# Fitting a nanobody to a deazaflavin-dependent oxidoreductase

How does a binder grip a surface where charged and greasy side chains sit side by side? This site on a bacterial deazaflavin-dependent oxidoreductase of the nitroreductase family combines charged loops, part of a helix and a stretch of strand. Its polar groups need partners to replace water, while its hydrocarbon needs covering.

The target sequence: MVLPERLAHFNRVVTNRVTGPFAGWLPGFGVVVHKGRRSGKEFRTPLNVFRTDEGFVVALTYGPDTDWVKNVLAAGHADLVTRGRKWRVSDPRLMHDGSRRPMPPGVRQFLGLVGVEDFLLLRRE

The starting nanobody: QVQLQESGGGLVQPGGSLRLSCAASGTISNLKYMGWYRQAPGKERELVASILKNGKTDYAESVEGRFTISRDNVKNTLYLQMNSLKPEDTAMYYCRDLYDNSWGQGTQVTVSS

Modelled complex:
């Protein structure tokens, strides 16, 4: 189960309006810059992202069947703006983890309440 | 964990058709999201088609209308029907479980006049 549509809409609007310019500096937040797989145009999608040993992990709060995920999977790479830097990322891989181990403990419990168990792994270049 | 075996590749003339198959075995408890990739010589692998367990599909623009991905959840087999083949479709074709870092060994498709 993923985040309810009303909450998802509200969260996206608030994030874009309040944290848009600063999203790249806040831990746990980031923006994926991805290319539309049909249009070829650049899109920016705010998301929750955390560092891993080889790169980054993103909780898929809206599930793996979203345009931004499909765009990244299709291209095989993207840019990720997080922690005050722009990172080239590649080798996208989906991950299912019912224990949400890629996430910090507090985030793990929150994602459990909303039923998020899917993640996207991205390798830093 | 998942073991994947592609088959069905070959040499075909432009405008011809081929059907690729990918048999999945091993630890295959879900197979939530499957796809076909291709890699032409000197190019990066690209995702050409994907399918969710519920049957929802997505296609690269270069193959939409010509290729059809499907799955048989009873046999744990993924298919790619390739029609109206063009020389640009020449590549090694791989199936992949997008939730696992599992790739098949690939099957060569060559479209040549």
């Amino acid at each position: 189960m993923v985040l309810p549509e009303r909450l998802a809409h509200f969260n996206r609007v608030v994030t874009n309006r309040v944290t848009g310019p600063f999203a790249g500096w806040l831990p746990g937040f980031g923006v994926v810059v991805h290319k539309g797989r049909r249009s070829g145009k650049e899109f920016r999608t705010p998301l929750n992202v955390f560092r891993t040993d080889e790169g980054f992990v993103v909780a898929l709060t809206y599930g793996p069947d979203t345009d931004w995920v499909k765009n990244v999977l299709a291209a095989g790479h993207a840019d990720l703006v997080t922690r005050g830097r722009k990172w080239r990322v590649s080798d996208p891989r989906l991950m299912h983890d019912g224990s949400r181990r890629p996430m910090p403990p507090g985030v793990r419990q929150f994602l459990g309440l909303v039923g998020v168990e899917d993640f996207l792994l991205l390798r830093r270049e | 964990q998942v073991q994947l075996q592609e088959s069905g590749g070959g040499l075909v003339q432009p405008g011809g058709s081929l059907r690729l198959s990918c048999a999945a075995s091993g630890t295959i408890s879900n197979l939530k999201y499957m796809g076909w990739y291709r890699q032409a010589p000197g190019k990066e692998r690209e995702l050409v088609a994907s399918i969710l367990k519920n049957g929802k599909t997505d296609y690269a623009e270069s193959v939409e209308g010509r290729f059809t991905i499907s799955r048989d959840n009873v046999k744990n087999t993924l298919y790619l029907q390739m029609n109206s083949l063009k020389p640009e479709d020449t590549a090694m074709y791989y199936c992949r479980d997008l939730y696992d870092n599992s790739w098949g060994q690939g099957t060569q498709v060559t479209v040549s006049s």

Structures and binding effects here are all model predictions, and experiments might show otherwise. Numbering runs sequentially along each chain, without an antibody scheme. Each mutant is built from and compared with the incumbent, the best binder so far.

## The target's loops and neighboring strand

How does L52→R + N101→D rate as a change to the binder? Harmful, by prediction. In CDR2, R52 adds a salt bridge to target D65, which leucine only touched. In CDR3, D101 turns a contact with target R93 into another. These contacts don't explain the loss, though exposed ion pairs often barely repay the cost of shedding water.

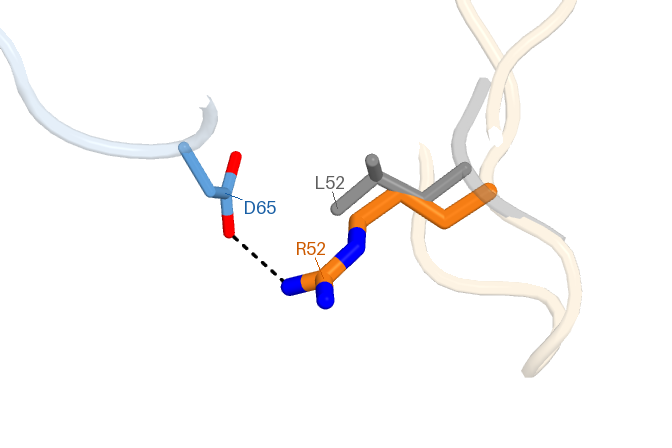
L52→R beside target D65, with the old side chain gray, the new one orange and target residues blue. Throughout, dashed lines are the polar contacts of just the one model drawn; the text goes by what most predictions agree on, which may be fewer bonds.

Is K32→R + L52→F enhancing, neutral or detrimental? Enhancing, the model says, and this becomes the incumbent. In CDR1, R32 gives up lysine's salt bridge to target D118 but keeps the hydrogen bond to target H96 and now lies against it. F52 extends from target D65 to P64, which binder Y33 releases. Flat side chains plausibly suit these rings, though either edit could be responsible.

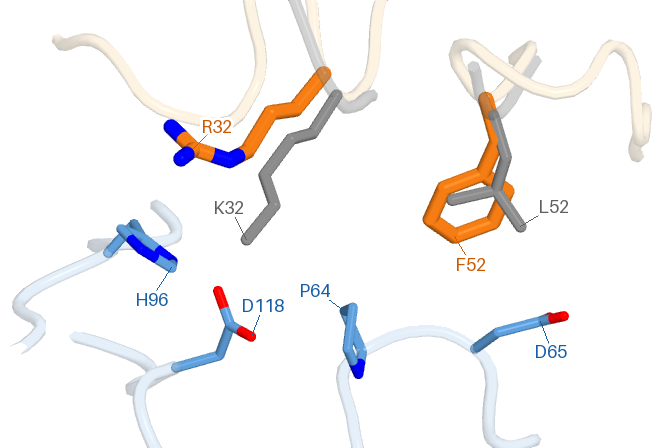
K32→R + L52→F with target P64, D65, H96 and D118.

Does Y33→H + F52→S make the binder stick better? No, predicted binding is far worse. H33 keeps target L94 but loses L73, while S52 leaves target P64 and only grazes D65. Binder R32 also lets go of target H96. Smaller, more polar side chains probably leave too much surface uncovered.

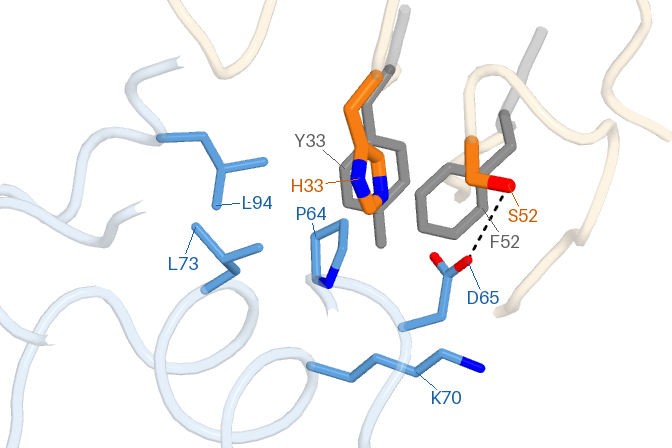
Y33→H + F52→S with target P64, D65, L73 and L94.

True or false: L98→F + N101→K binds about as well as the incumbent? False; it is predicted to bind better, and both edits carry forward. In CDR3, F98 preserves the backbone hydrogen bond to target L94 and adds contact with L73 and L94, a natural greasy bed for a ring. K101 rests against target R93, as asparagine did. The ring is the more obvious explanation, but this mutant cannot separate the edits.

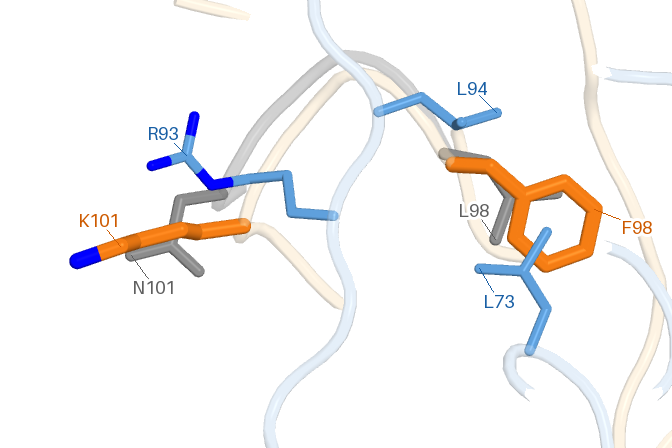
L98→F + N101→K with target L73, R93 and L94.

## CDR1 and CDR3 along the strand

What rating does R32→G + Y33→E earn? Very harmful, most likely, and the model cannot place the binder reliably. Glycine has no side chain to lay against target H96, and glutamate would bring charge to where tyrosine covered target L73 and L94.

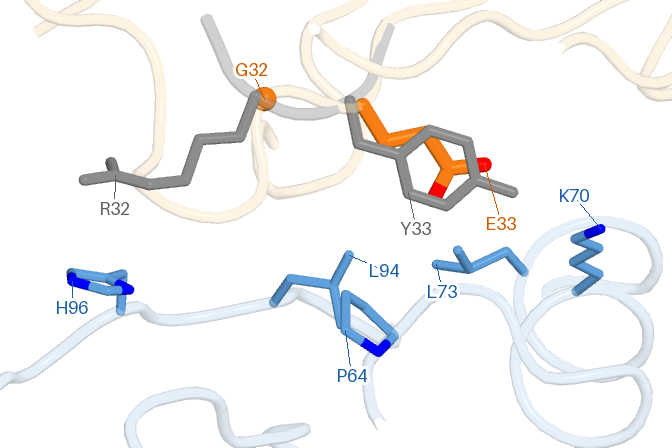
R32→G + Y33→E laid onto the incumbent's pose, with target L73, L94 and H96.

Does Y99→T enhance affinity, weaken it or leave it alone? It sharply weakens predicted affinity. In CDR3, tyrosine spans target L94, M95 and H96 and hydrogen-bonds to D118, whereas threonine reaches only L94. Binder Y33 picks up the bond to target D118, evidently without making up for the missing side chain.

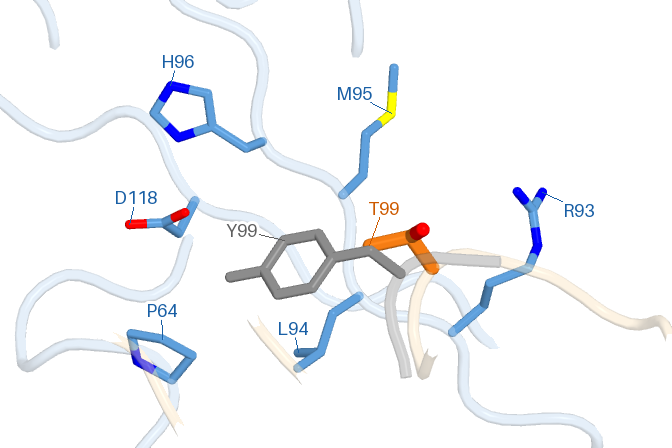
Y99→T with target L94, M95, H96 and D118.

Would R32→I tighten the grip? No, the computed grip is much weaker. Isoleucine touches target H96 and also L94, but binder Y37 and R96 lose their hydrogen bonds to the target backbone. A branched hydrocarbon may seat the whole binder differently than a long, flexible arginine does.

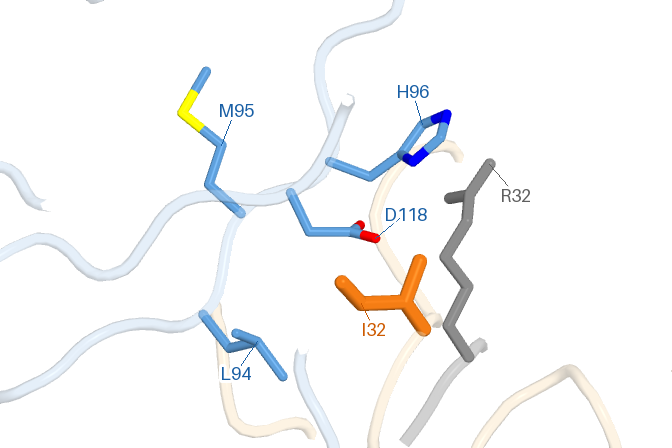
R32→I with target L94, M95, H96 and D118.

Is Y33→M + Y99→F about equal to the incumbent? No, it is expected to bind far worse. M33 trades target L73 for P64, and F99 still covers the strand but has no hydroxyl for target D118. Binder K56 also loses its salt bridge to target D65. Keeping both positions hydrophobic appears insufficient.

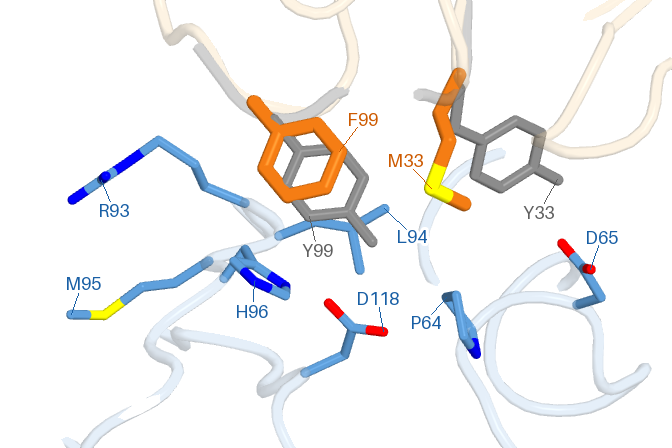
Y33→M + Y99→F with target P64, L94, M95, H96 and D118.

How should we rate Y59→S + Y99→E? As strongly harmful in the model. In CDR2, S59 retains the backbone hydrogen bond to target R38. E99 holds only target L94, losing M95, H96 and D118. Position 99 is the likelier culprit, since it swaps a ring for an acid near the target's own aspartate.

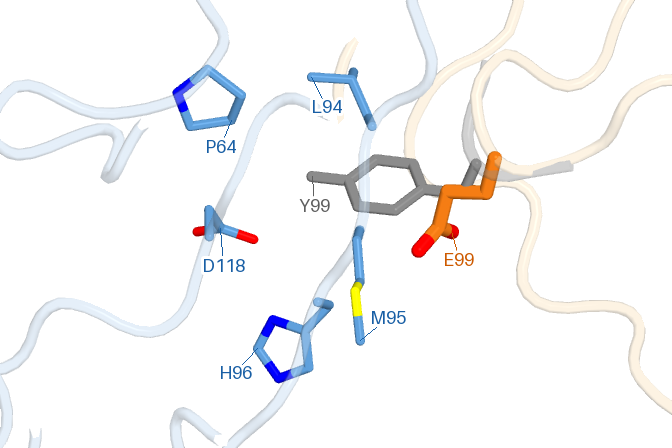
Y99→E with target L94, M95, H96 and D118.

Which way does F52→H + Y99→L move affinity? Steeply down, by prediction, with no trustworthy bound arrangement. Histidine offers target P64 a smaller, more polar ring, and leucine cannot hydrogen-bond to target D118. Either change could contribute.

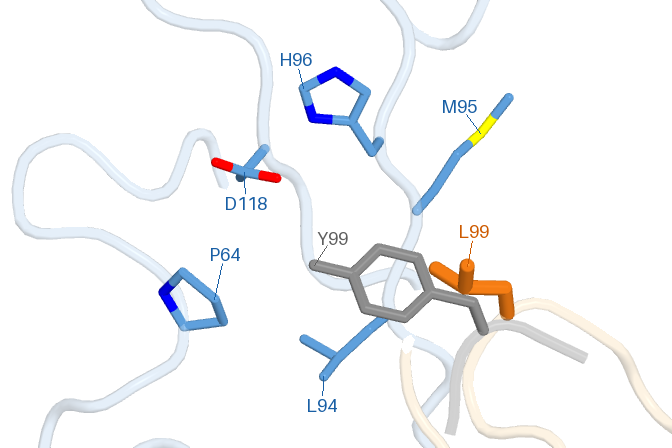
Y99→L with target L94, M95, H96 and D118.

## CDR2 and its neighbors

Does Y59→I help the binder hold on? Yes, modelled binding improves, making this the incumbent. Tyrosine's backbone hydrogen-bonded to target R38, while isoleucine merely brushes that residue. The contacts offer no explanation for the gain.

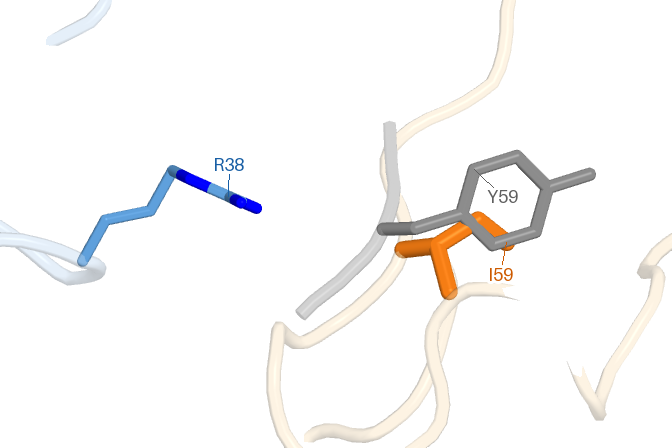
Y59→I beside target R38.

True or false: D58→L + Y99→F leaves binding about the same? False; the prediction is far worse, and the binder's placement becomes uncertain. In CDR2, D58 formed salt bridges with target R37 and K70, which leucine cannot do. F99 again lacks the hydroxyl for target D118, so the cost cannot be assigned to either alone.

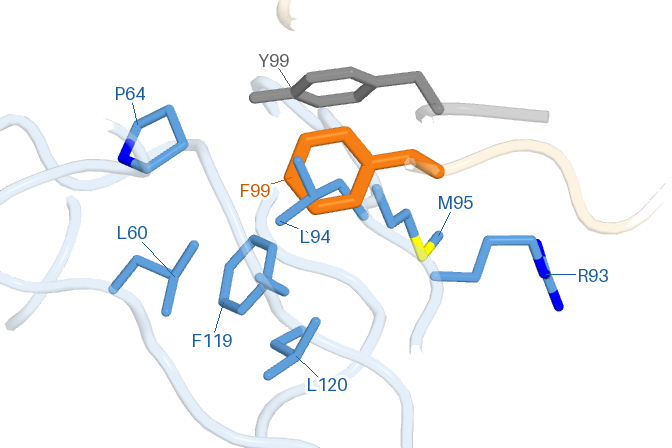
Y99→F laid onto the incumbent's pose, with target R93, L94 and M95.

Is R32→K + F52→L beneficial, harmful or neutral? Harmful, most likely. K32 still hydrogen-bonds to target H96 but no longer lies against it, and L52 keeps target D65 while surrendering P64 to binder Y33. Restoring these starting residues supports the idea that the flat pair fits better.

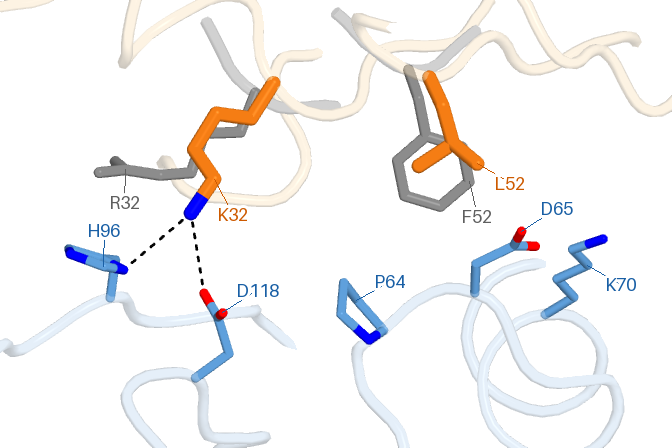
R32→K + F52→L with target P64, D65 and H96.

How would you classify Y33→F? As severely detrimental to computed affinity. F33 keeps target L94 but loses L73, binder F52 leaves target P64, and binder K56 loses its salt bridge to target D65. The tyrosine hydroxyl has no evident hydrogen bond to the target in the incumbent, so it may matter by positioning the ring and nearby loops.

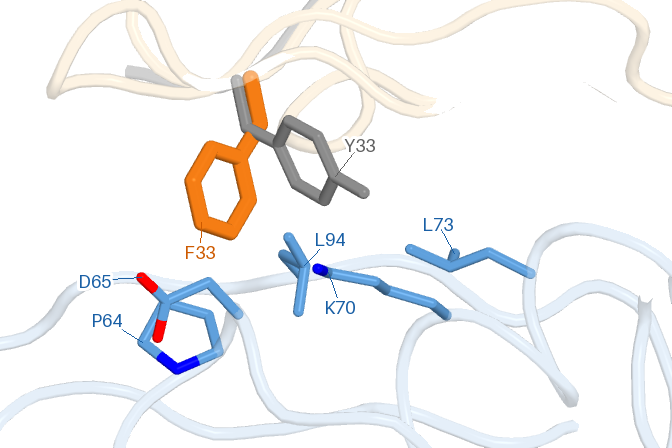
Y33→F with target P64, D65, L73 and L94.

## CDR3 between helix and strand

Will F98→Y + K101→N stick better? No, it is predicted to stick far less well. Y98 keeps target L73 but loses L94, backbone hydrogen bond included. N101 stays against target R93 without the like charge and gains a hydrogen bond to target D91. Binder Y37 and R96 lose their bonds to the target backbone, suggesting a wider shift.

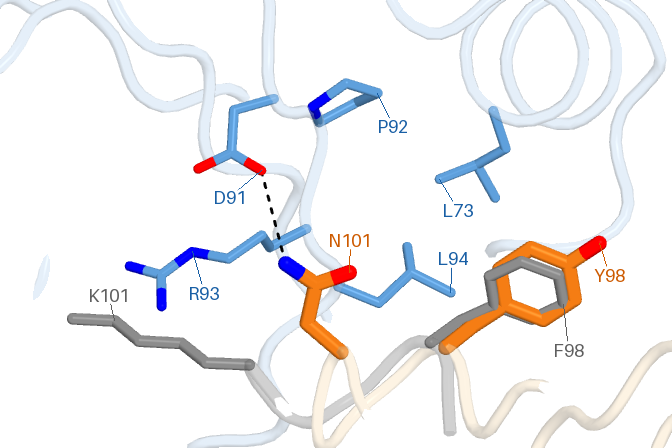
F98→Y + K101→N with target L73, D91, R93 and L94.

Are K56→Y + F98→Y and the incumbent evenly matched? No, the mutant falls far behind in modelled binding. In CDR2, Y56 exchanges the salt bridge to target D65 for a hydrogen bond to target R37 and contact with K70. Y98 keeps phenylalanine's contacts this time, but binder R32 loses target H96 and binder Y33 leaves target L73. The lost ion pair, the displaced CDR1 or a hydroxyl beside leucines could each be costly.

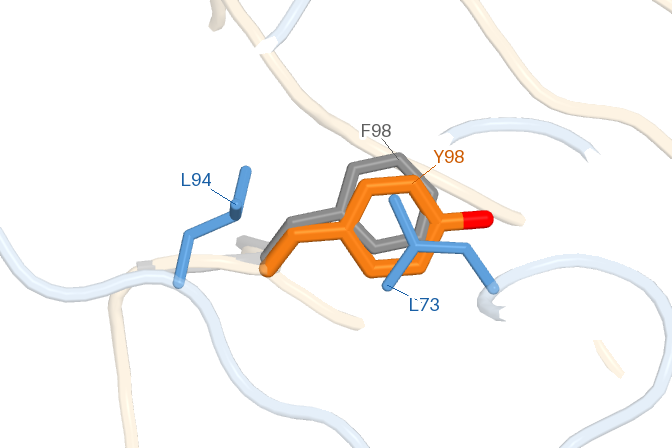
F98→Y with target L73 and L94.

What is the verdict on F52→L + K101→N? Harmful, according to the model. L52 again gives up target P64, while N101 remains against target R93, and binder D58 loses its salt bridge to target K70. Removing the like charge beside the target's arginine does not appear to offset these losses.

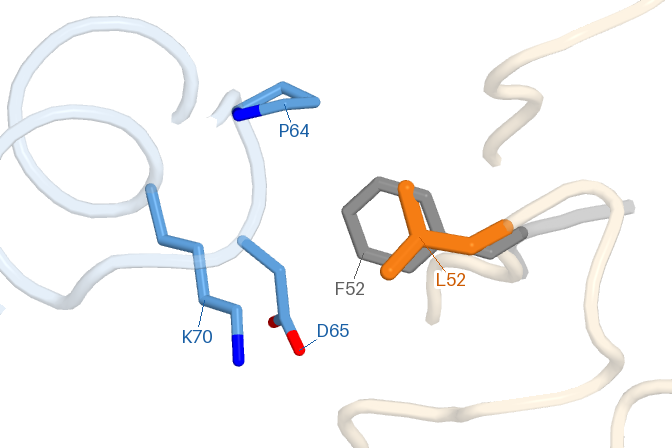
F52→L with target P64, D65 and K70.

Is R96→Y + D100→Q, both in CDR3, enhancing, neutral or detrimental? Detrimental to predicted affinity. Binder R96 hydrogen-bonded to the backbone of target P92, and D100 skimmed target R93; neither replacement makes lasting contact. Binder K101 gains a salt bridge to target D91, but binder Y37, L47 and F98 lose their hold on the target helix, which may outweigh it.

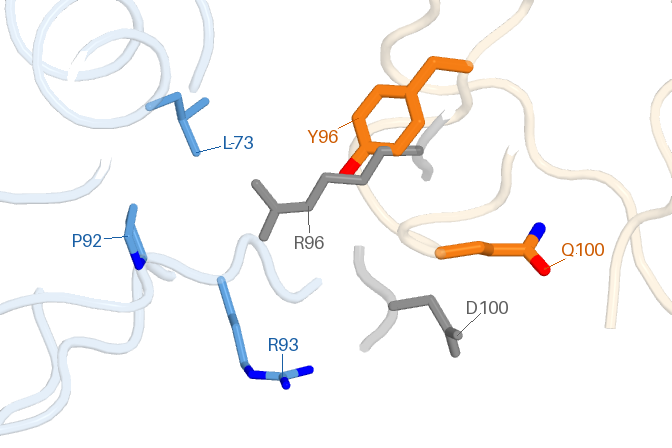
R96→Y + D100→Q with target L73, P92 and R93.

Does R32→T + F98→Y improve the hold? No, the expected hold is far weaker, and the model settles on no dependable pose. Threonine is probably too short to copy arginine's contact with target H96, while tyrosine would add a polar group near target L73 and L94.

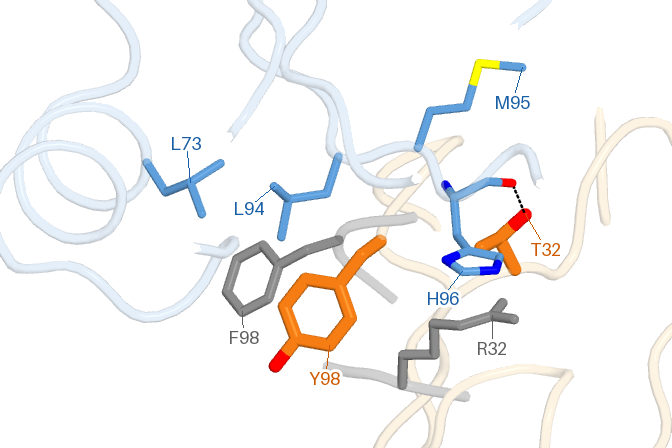
R32→T + F98→Y with target L73, L94 and H96.

## What this target wants

The best design overall carries K32→R + L52→F + Y59→I + L98→F + N101→K. It is predicted to bind far better than the start, with a confidently modelled interface.

Its sequence: QVQLQESGGGLVQPGGSLRLSCAASGTISNLRYMGWYRQAPGKERELVASIFKNGKTDIAESVEGRFTISRDNVKNTLYLQMNSLKPEDTAMYYCRDFYDKSWGQGTQVTVSS

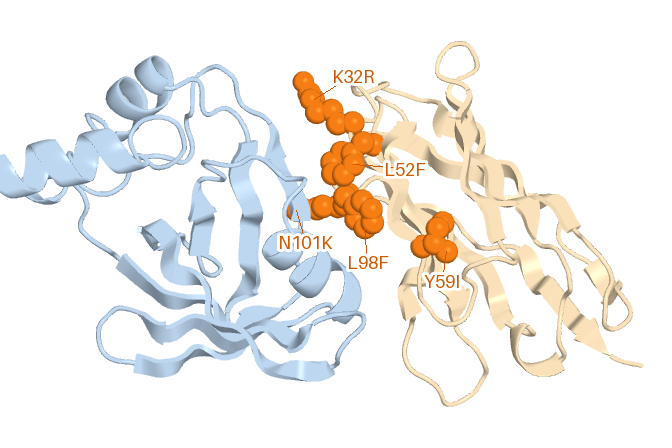
The final complex, with the target pale blue, the binder pale orange and side chains that differ from the start as orange spheres.

The predictions favor aromatic cover for the target's hydrophobic surface: binder Y33 and F98 over target L73 and L94, binder F52 against target P64, and binder Y99 along the strand with its hydroxyl at target D118. Binder position 32 does best with a long, flat-tipped arginine against target H96. Single edits support R32, Y33, Y99 and the unexplained I59, while evidence for F52, F98 and K101 comes only from pairs.

Around these, the favored design keeps complementary charges: binder K56 with target D65, binder D58 with target R37 and K70, and binder E64 with target R38. Binder Y37 and R96 supply hydrogen bonds to the target backbone.

The predictions argue against shrinking the rings, putting acids at binder positions 33 or 99, or assuming that extra salt bridges will help. They also discourage treating tyrosine and phenylalanine as interchangeable: removing the hydroxyl at binder position 33 is costly on its own, and every pair that removes it at 99 or adds it at 98 fares far worse.